# Side-chain swaps in a minibinder against a Micrococcales iron chaperone

## The starting design

The target is an iron chaperone from Micrococcales, or possibly one domain of it, and the binder is a 66-residue minibinder. All structures and binding effects described here are calculated, and none has been measured.

Target sequence: MAEFTDYIAGLGEPEKSAVERIHQRALSRLEGVEEGLGYGMPALTYHGKTLLSVQVAKSHIAYYPFSGAVVGALEGDLANFDHSKGTIRFSVDHPLPDDLVDRLIDLRRAEIDLKPGK

Starting binder sequence: QKEVEKFFRKKFKKFGFSDDELDMLIDMILDQYEDEGLSYYERFNIAYERLKKEYEEKKRKKKKKQ

The two are predicted to dock like this:
Amino acid sequence: MAEFTDYIAGLGEPEKSAVERIHQRALSRLEGVEEGLGYGMPALTYHGKTLLSVQVAKSHIAYYPFSGAVVGALEGDLANFDHSKGTIRFSVDHPLPDDLVDRLIDLRRAEIDLKPGK
Amino acid sequence: QKEVEKFFRKKFKKFGFSDDELDMLIDMILDQYEDEGLSYYERFNIAYERLKKEYEEKKRKKKKKQ
């Protein structure tokens, strides 16, 4: 099943490219990335756990790291972005930098590797 | 608003989420449905029903693997 890819296919530009960029970074950084549902939304998964999701809203794009600990670890790097324990907001005109996206992916992957199975 | 969150936190806890996971889930729910003009109760209820279906499907698949 390709739930996240199917979600992207239904998006309009320029938001579609912004989401696709993050999808491609995850694929380039990790082997074994799969697609599925996370909390009822299309998501990328890794070892059966939710890795990330990106969802386009009316007034922003949301990055969902599926971990409050990951957000907490990057609090300083997130100073220029609206965020909460479960959501990081960005936009086409104010994108998440590539190195920040990479750190979000790496930290969640490391978290999953420590607690596999559930 | 606090009363709705408290009510649904109890319901979500039955799926085995920790308090930190519940905080994260609540933030995602509020963000995901912000633009749809729905009440807090409606947002949480939509999310609850999606998670309930997902949880029940996982239970069915787990039984089939026995």

The binder's second helix lies across a patch of target strands and loops. Binder M24, L25 and M28 rest against a surface formed by target Y39, Y64, F66, S67 and G86, while binder F17 and L51 also meet Y39. Acidic residues line the same helix and the following loop: binder D23 pairs with target K85, D27 reaches the S84–K85 loop, D31 and E34 pair with R89, and D35 meets K58. From the third helix, binder R50 and E54 contact target G40.

Each trial is compared with the template, the best design up to that point.

## Trial 1: D27→E/E34→L/D35→I

Predicted affinity decreases with D27→E/E34→L/D35→I. Binder E27, on helix 2, hydrogen-bonds to target S84, T87 and the G86 backbone in place of the K85 backbone. In the loop, however, L34 gives up the salt bridge to target R89 and I35 loses hold of K58. Greasy side chains may suit this charged edge poorly.

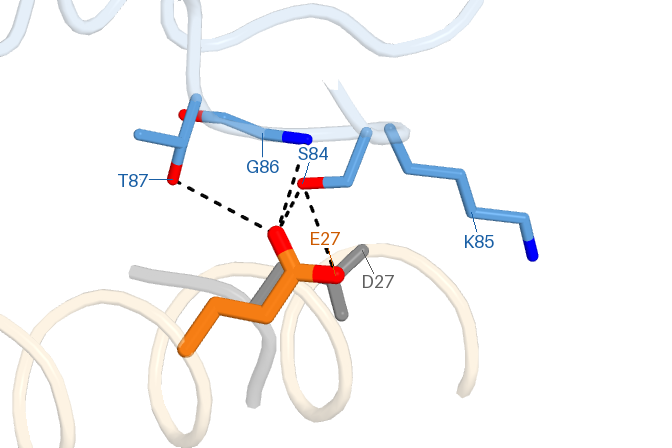
D27→E near target S84, K85, G86 and T87, with the old side chain in gray, the new one in orange and target residues in blue. Each close-up shows one of several predicted models, with close polar atoms joined by dashes; the discussion ignores those that don't recur across predictions.

## Trial 2: F17→V/D23→E/E34→D

F17→V/D23→E/E34→D is predicted to be neutral. The small binder V17 no longer reaches target Y39, and E23 only grazes K85, while the shorter D34 still pairs with R89. Binder E21 gains a hydrogen bond to Y39, which may offset the losses.

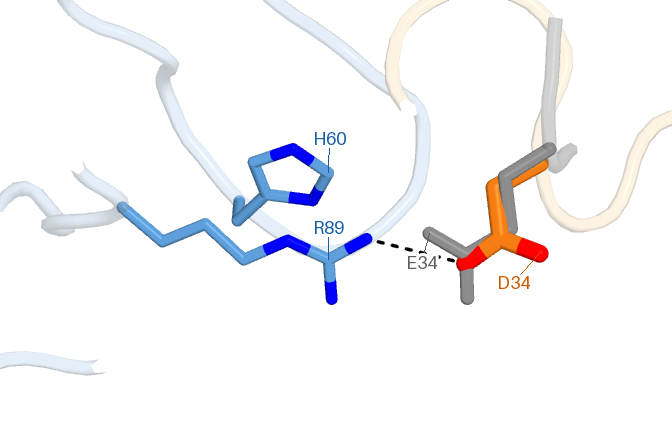
E34→D beside target H60 and R89.

## Trial 3: M28→I/E34→K

With M28→I/E34→K, computed binding is essentially unchanged. Binder I28 keeps target Y64 and F66 but loses Y39 and G86. K34 replaces a salt bridge with a positive charge near target R89, so that bridge appears dispensable.

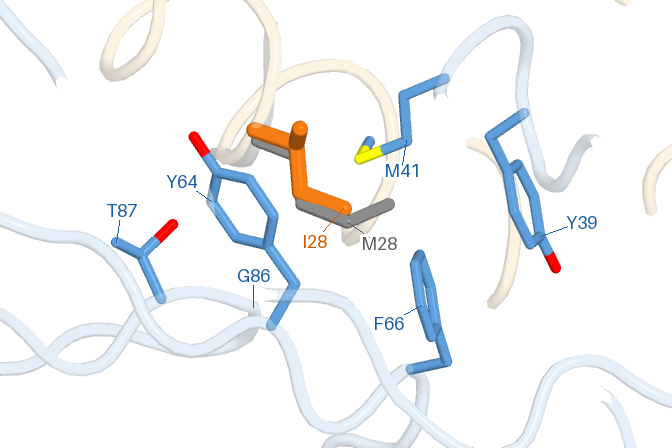
M28→I among target Y39, M41, Y64, F66, G86 and T87.

## Trial 4: D23→Q/L51→I

Predicted affinity holds steady after D23→Q/L51→I. Binder Q23 still lies against target K85, though without the charge pairing, and I51 meets Y39 as leucine does. Exposed salt bridges often contribute little because water competes for both partners.

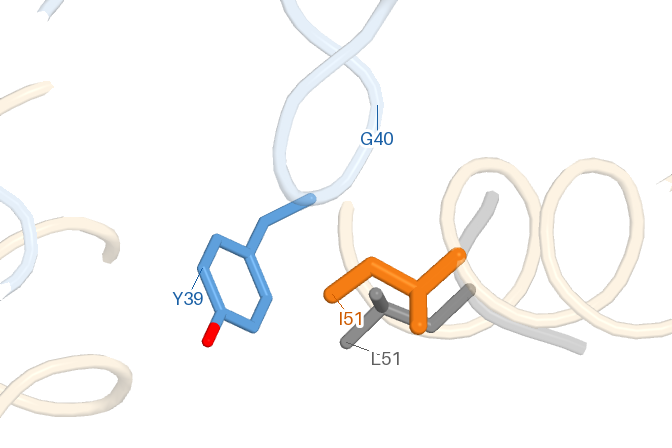
L51→I next to target Y39 and G40.

## Trial 5: M28→E/Q32→R

M28→E/Q32→R is predicted to be deleterious. Binder E28 retains only target Y64 from methionine's contacts. R32 gains a hydrogen bond to the target Y39 backbone, where glutamine merely brushes M41 and Y64. Placing a carboxylate in an aromatic patch plausibly costs more than that bond returns.

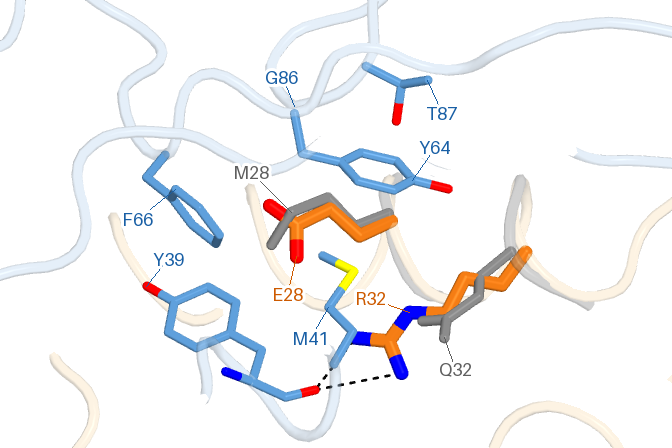
M28→E/Q32→R with target Y39, M41, Y64, F66, G86 and T87.

## Trial 6: M24→V/L51→I

Computed binding goes up with M24→V/L51→I, and this design becomes the template. Binder V24 keeps target F66 and S67 while releasing Y39 and G86, I51 stays against Y39, and M28 shifts from G86 to M41. A compact, less flexible side chain may seat helix 2 better. L51→I also appears in a neutral trial, which hints at position 24, but neither swap is tested alone.

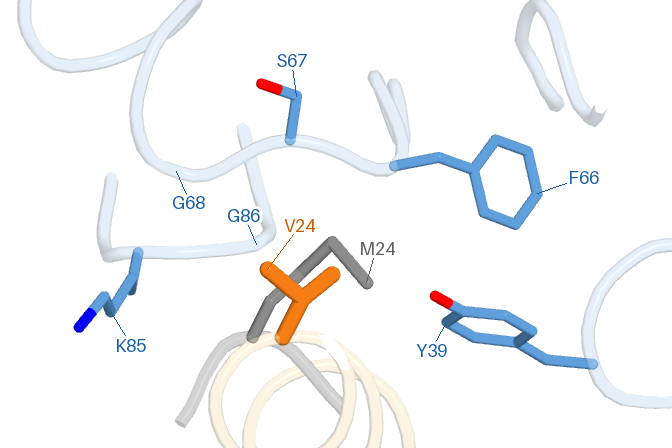
M24→V facing target Y39, F66, S67, K85 and G86.

## Trial 7: D23→N/D27→N

The amide pair D23→N/D27→N leaves predicted affinity about level. Binder N23 loses target K85. In the template, D27 hydrogen-bonds to target S84, T87 and the G86–T87 backbone, whereas N27 simply rests against S84. The contacts do not explain why these losses cost so little.

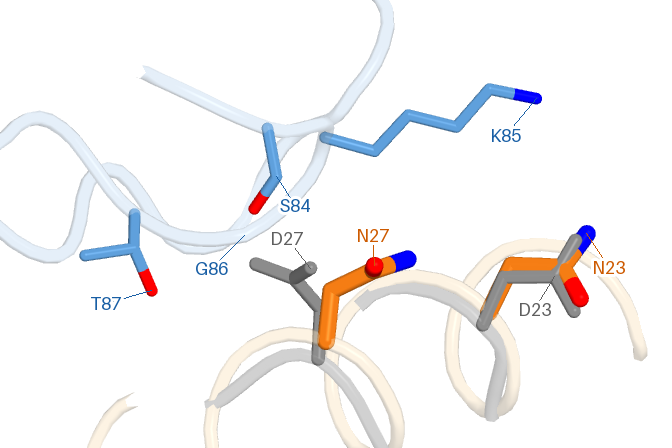
D23→N/D27→N along target S84, K85, G86 and T87.

## Trial 8: D23→N/D35→Y/E54→Q

For D23→N/D35→Y/E54→Q, computed binding goes down. Binder N23 again loses target K85, and Y35 abandons aspartate's hydrogen bonds to K58 and S59. Q54 keeps the bond to the target G40 backbone and adds one to that of L37. Since N23 is tolerated in trial 7, the bulky Y35 is the likeliest cause.

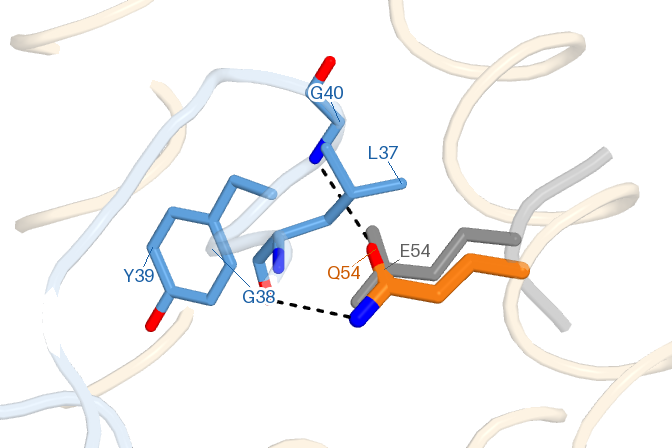
E54→Q beside target L37, G38, Y39 and G40.

## Trial 9: S18→T/E21→N

S18→T/E21→N has no appreciable effect on computed binding. Binder loop position 18 makes no lasting target contact with either residue, and position 21, on helix 2, only skims target Y39 before and after.

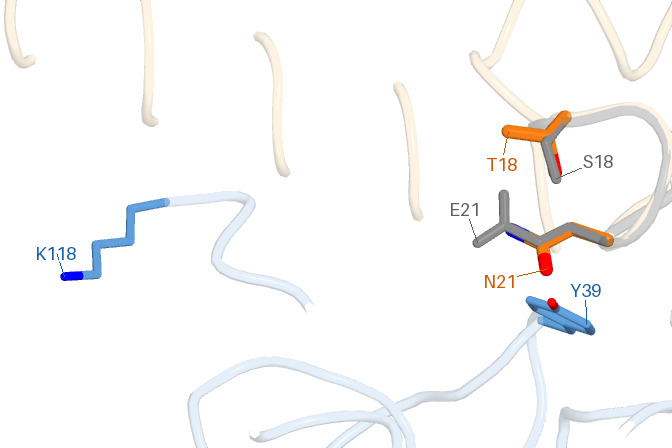
S18→T/E21→N with target Y39 and K118.

## Trial 10: E21→P/D31→P

Predicted affinity decreases when E21→P/D31→P puts prolines into helix 2. Binder P21 loses a faint contact with target Y39. P31 forfeits aspartate's hydrogen bonds to target H60 and Y64 and its salt bridge with R89. Proline also lacks a backbone NH, so it may distort the helix.

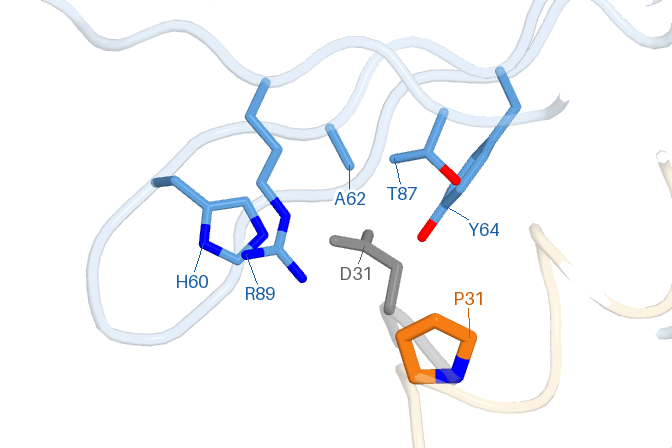
D31→P amid target H60, A62, Y64, T87 and R89.

## Trial 11: Q32→K/R50→Q

The swaps Q32→K/R50→Q are predicted to be neutral. Binder K32 settles against target M41, which glutamine only brushes, and Q50 lies against G40 as arginine does. The positive charge at position 50 seems unnecessary.

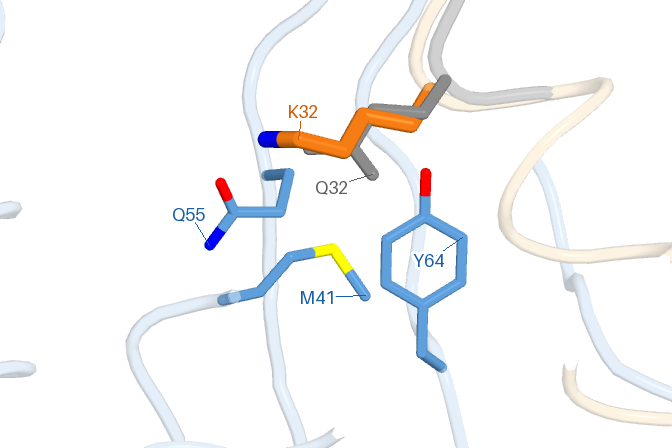
Q32→K near target M41, Q55 and Y64.

## Trial 12: D27→L/E34→Y

Computed binding goes down with D27→L/E34→Y. Binder L27 leans on target K85 but cannot form aspartate's hydrogen bonds to the S84–T87 loop, and D23 loses K85. Y34 trades the R89 salt bridge for contact with target H60 and R89. Given that asparagine is tolerated at 27, the problem may be a nonpolar group facing a polar loop.

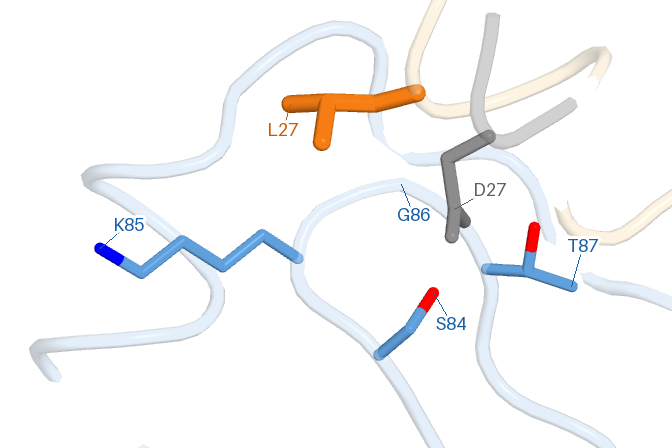
D27→L against target S84, K85, G86 and T87.

## Trial 13: M28→V/Q32→L/E54→Q

Predicted affinity increases with M28→V/Q32→L/E54→Q, and all three swaps enter the template. Binder V28 keeps target Y39 and Y64, exchanging M41 and F66 for G86. L32 turns glutamine's glancing contacts into steady ones with target M41 and Q55, and its backbone hydrogen-bonds to Y64. Leucine may thus cover surface that methionine vacates. Q54, whose amide can donate to backbone carbonyls, bonds to target L37 as well as G40. The individual contributions are unresolved.

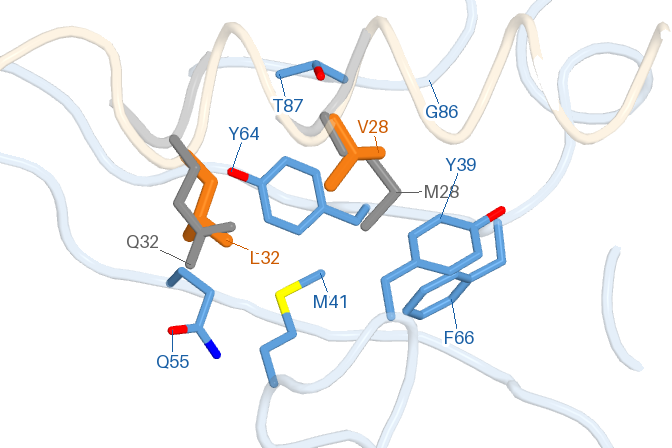
M28→V/Q32→L with target Y39, M41, Q55, Y64, F66 and G86.

## Trial 14: F17→M/D35→E/Q54→R

F17→M/D35→E/Q54→R is predicted to be deleterious. Binder M17 loses target Y39, while E35 still touches K58. R54 drops the backbone bonds to target L37 and G40 and is left grazing L37. That loss is a plausible cause, since trial 2 tolerates losing the F17 contact.

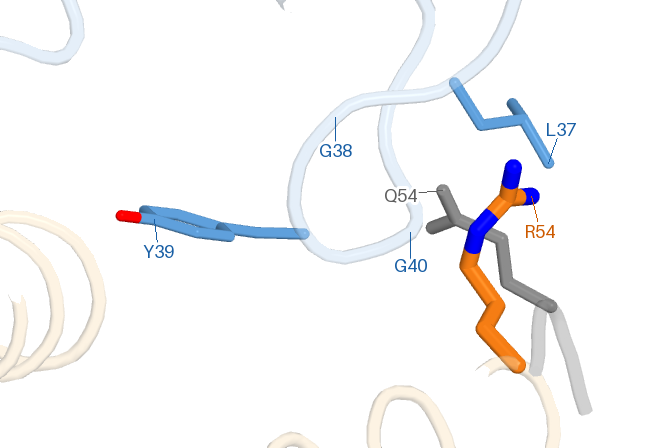
Q54→R beside target L37, G38, Y39 and G40.

## Trial 15: D27→L/E34→R/D35→E

With D27→L/E34→R/D35→E, predicted affinity decreases sharply. Binder L27 again trades the loop hydrogen bonds for contact with target K85, and R34 brings like charge close to R89. E35 moves from target K58 to bond with S59, H60 and R89, but binder V28 loses Y39 and G86, and D23 loses its salt bridge. K34 is tolerated earlier, so repulsion alone is an unlikely explanation.

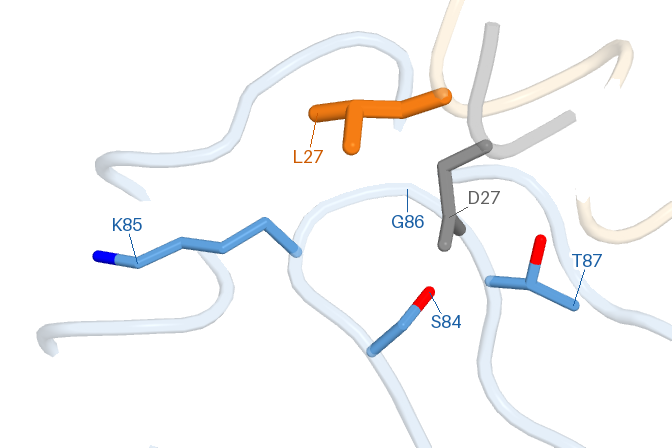
D27→L next to target S84, K85, G86 and T87.

## Trial 16: D27→S/D31→N/Q54→L

Computed binding goes down steeply for D27→S/D31→N/Q54→L. Binder S27 preserves most of the bonds to the target S84–T87 loop. N31 still hydrogen-bonds to target H60 and Y64, but its salt bridge with R89 becomes a neutral hydrogen bond. L54 touches target L37 without bonding to the backbone. Removing two acids near a basic surface, together with Q54's bonds, may account for the drop.

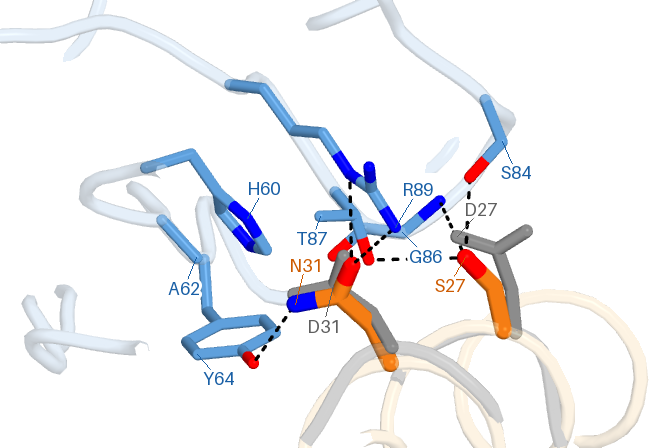
D27→S/D31→N with target H60, Y64, S84, G86, T87 and R89.

## Trial 17: L25→V/R50→K

L25→V/R50→K is predicted to be beneficial and gives a new template. Binder V25 meets target Y39 as leucine does. K50 stays against target G40 but loses the backbone hydrogen bond that arginine makes in the preceding template. The contacts offer no clear reason for the gain.

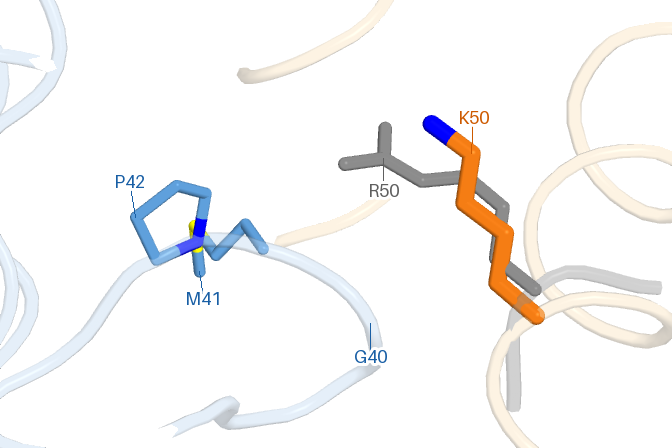
R50→K near target G40, M41 and P42.

## Trial 18: E34→S/R43→K

Predicted affinity increases with E34→S/R43→K, and both swaps are kept. Binder S34 gives up the salt bridge to target R89 and lightly touches H60, while position 43, on helix 3, has no lasting target contact either way. The contacts leave this improvement unexplained.

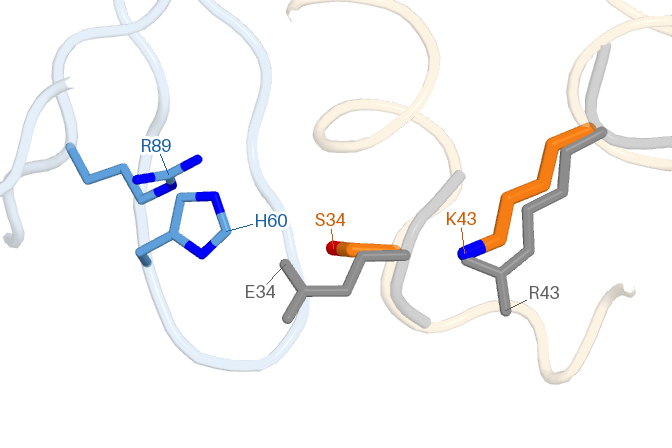
E34→S/R43→K, shown with target H60 and R89.

## The final design

The trial 18 design is the best overall. It carries M24→V/L25→V/M28→V/Q32→L/E34→S/R43→K/R50→K/L51→I/E54→Q. Its predicted affinity is far higher than that of the starting design, and its interface is modelled with confidence.

Final binder sequence: QKEVEKFFRKKFKKFGFSDDELDVVIDVILDLYSDEGLSYYEKFNIAYEKIKKQYEEKKRKKKKKQ

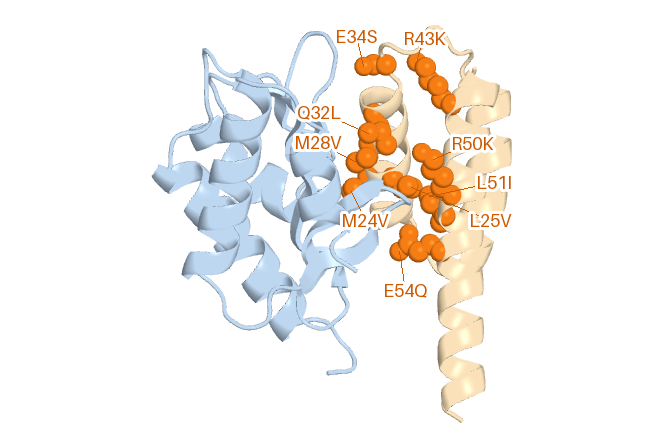
The final complex, with the target in pale blue, the binder in pale orange and side chains that differ from the start as orange spheres.

## What this target wants

The predictions favor compact nonpolar side chains over target Y39, M41, Y64 and F66: valine at binder positions 24, 25 and 28, leucine at 32, and isoleucine or leucine at 51. Around this core they favor polar partners. Binder D31 engages target H60, Y64 and R89, D27 fits the S84–T87 loop (asparagine is tolerated), D35 meets K58, and Q54 bonds to the L37 and G40 backbone.

The salt bridges from binder positions 23 and 34 appear dispensable, and a small serine is compatible with the best predicted binding at 34. The predictions disfavor designs with an acid at 28, leucine at 27, proline or asparagine at 31, isoleucine, tyrosine or glutamate at 35, and arginine or leucine at 54. Because every trial combines swaps, these single-position preferences remain inferences.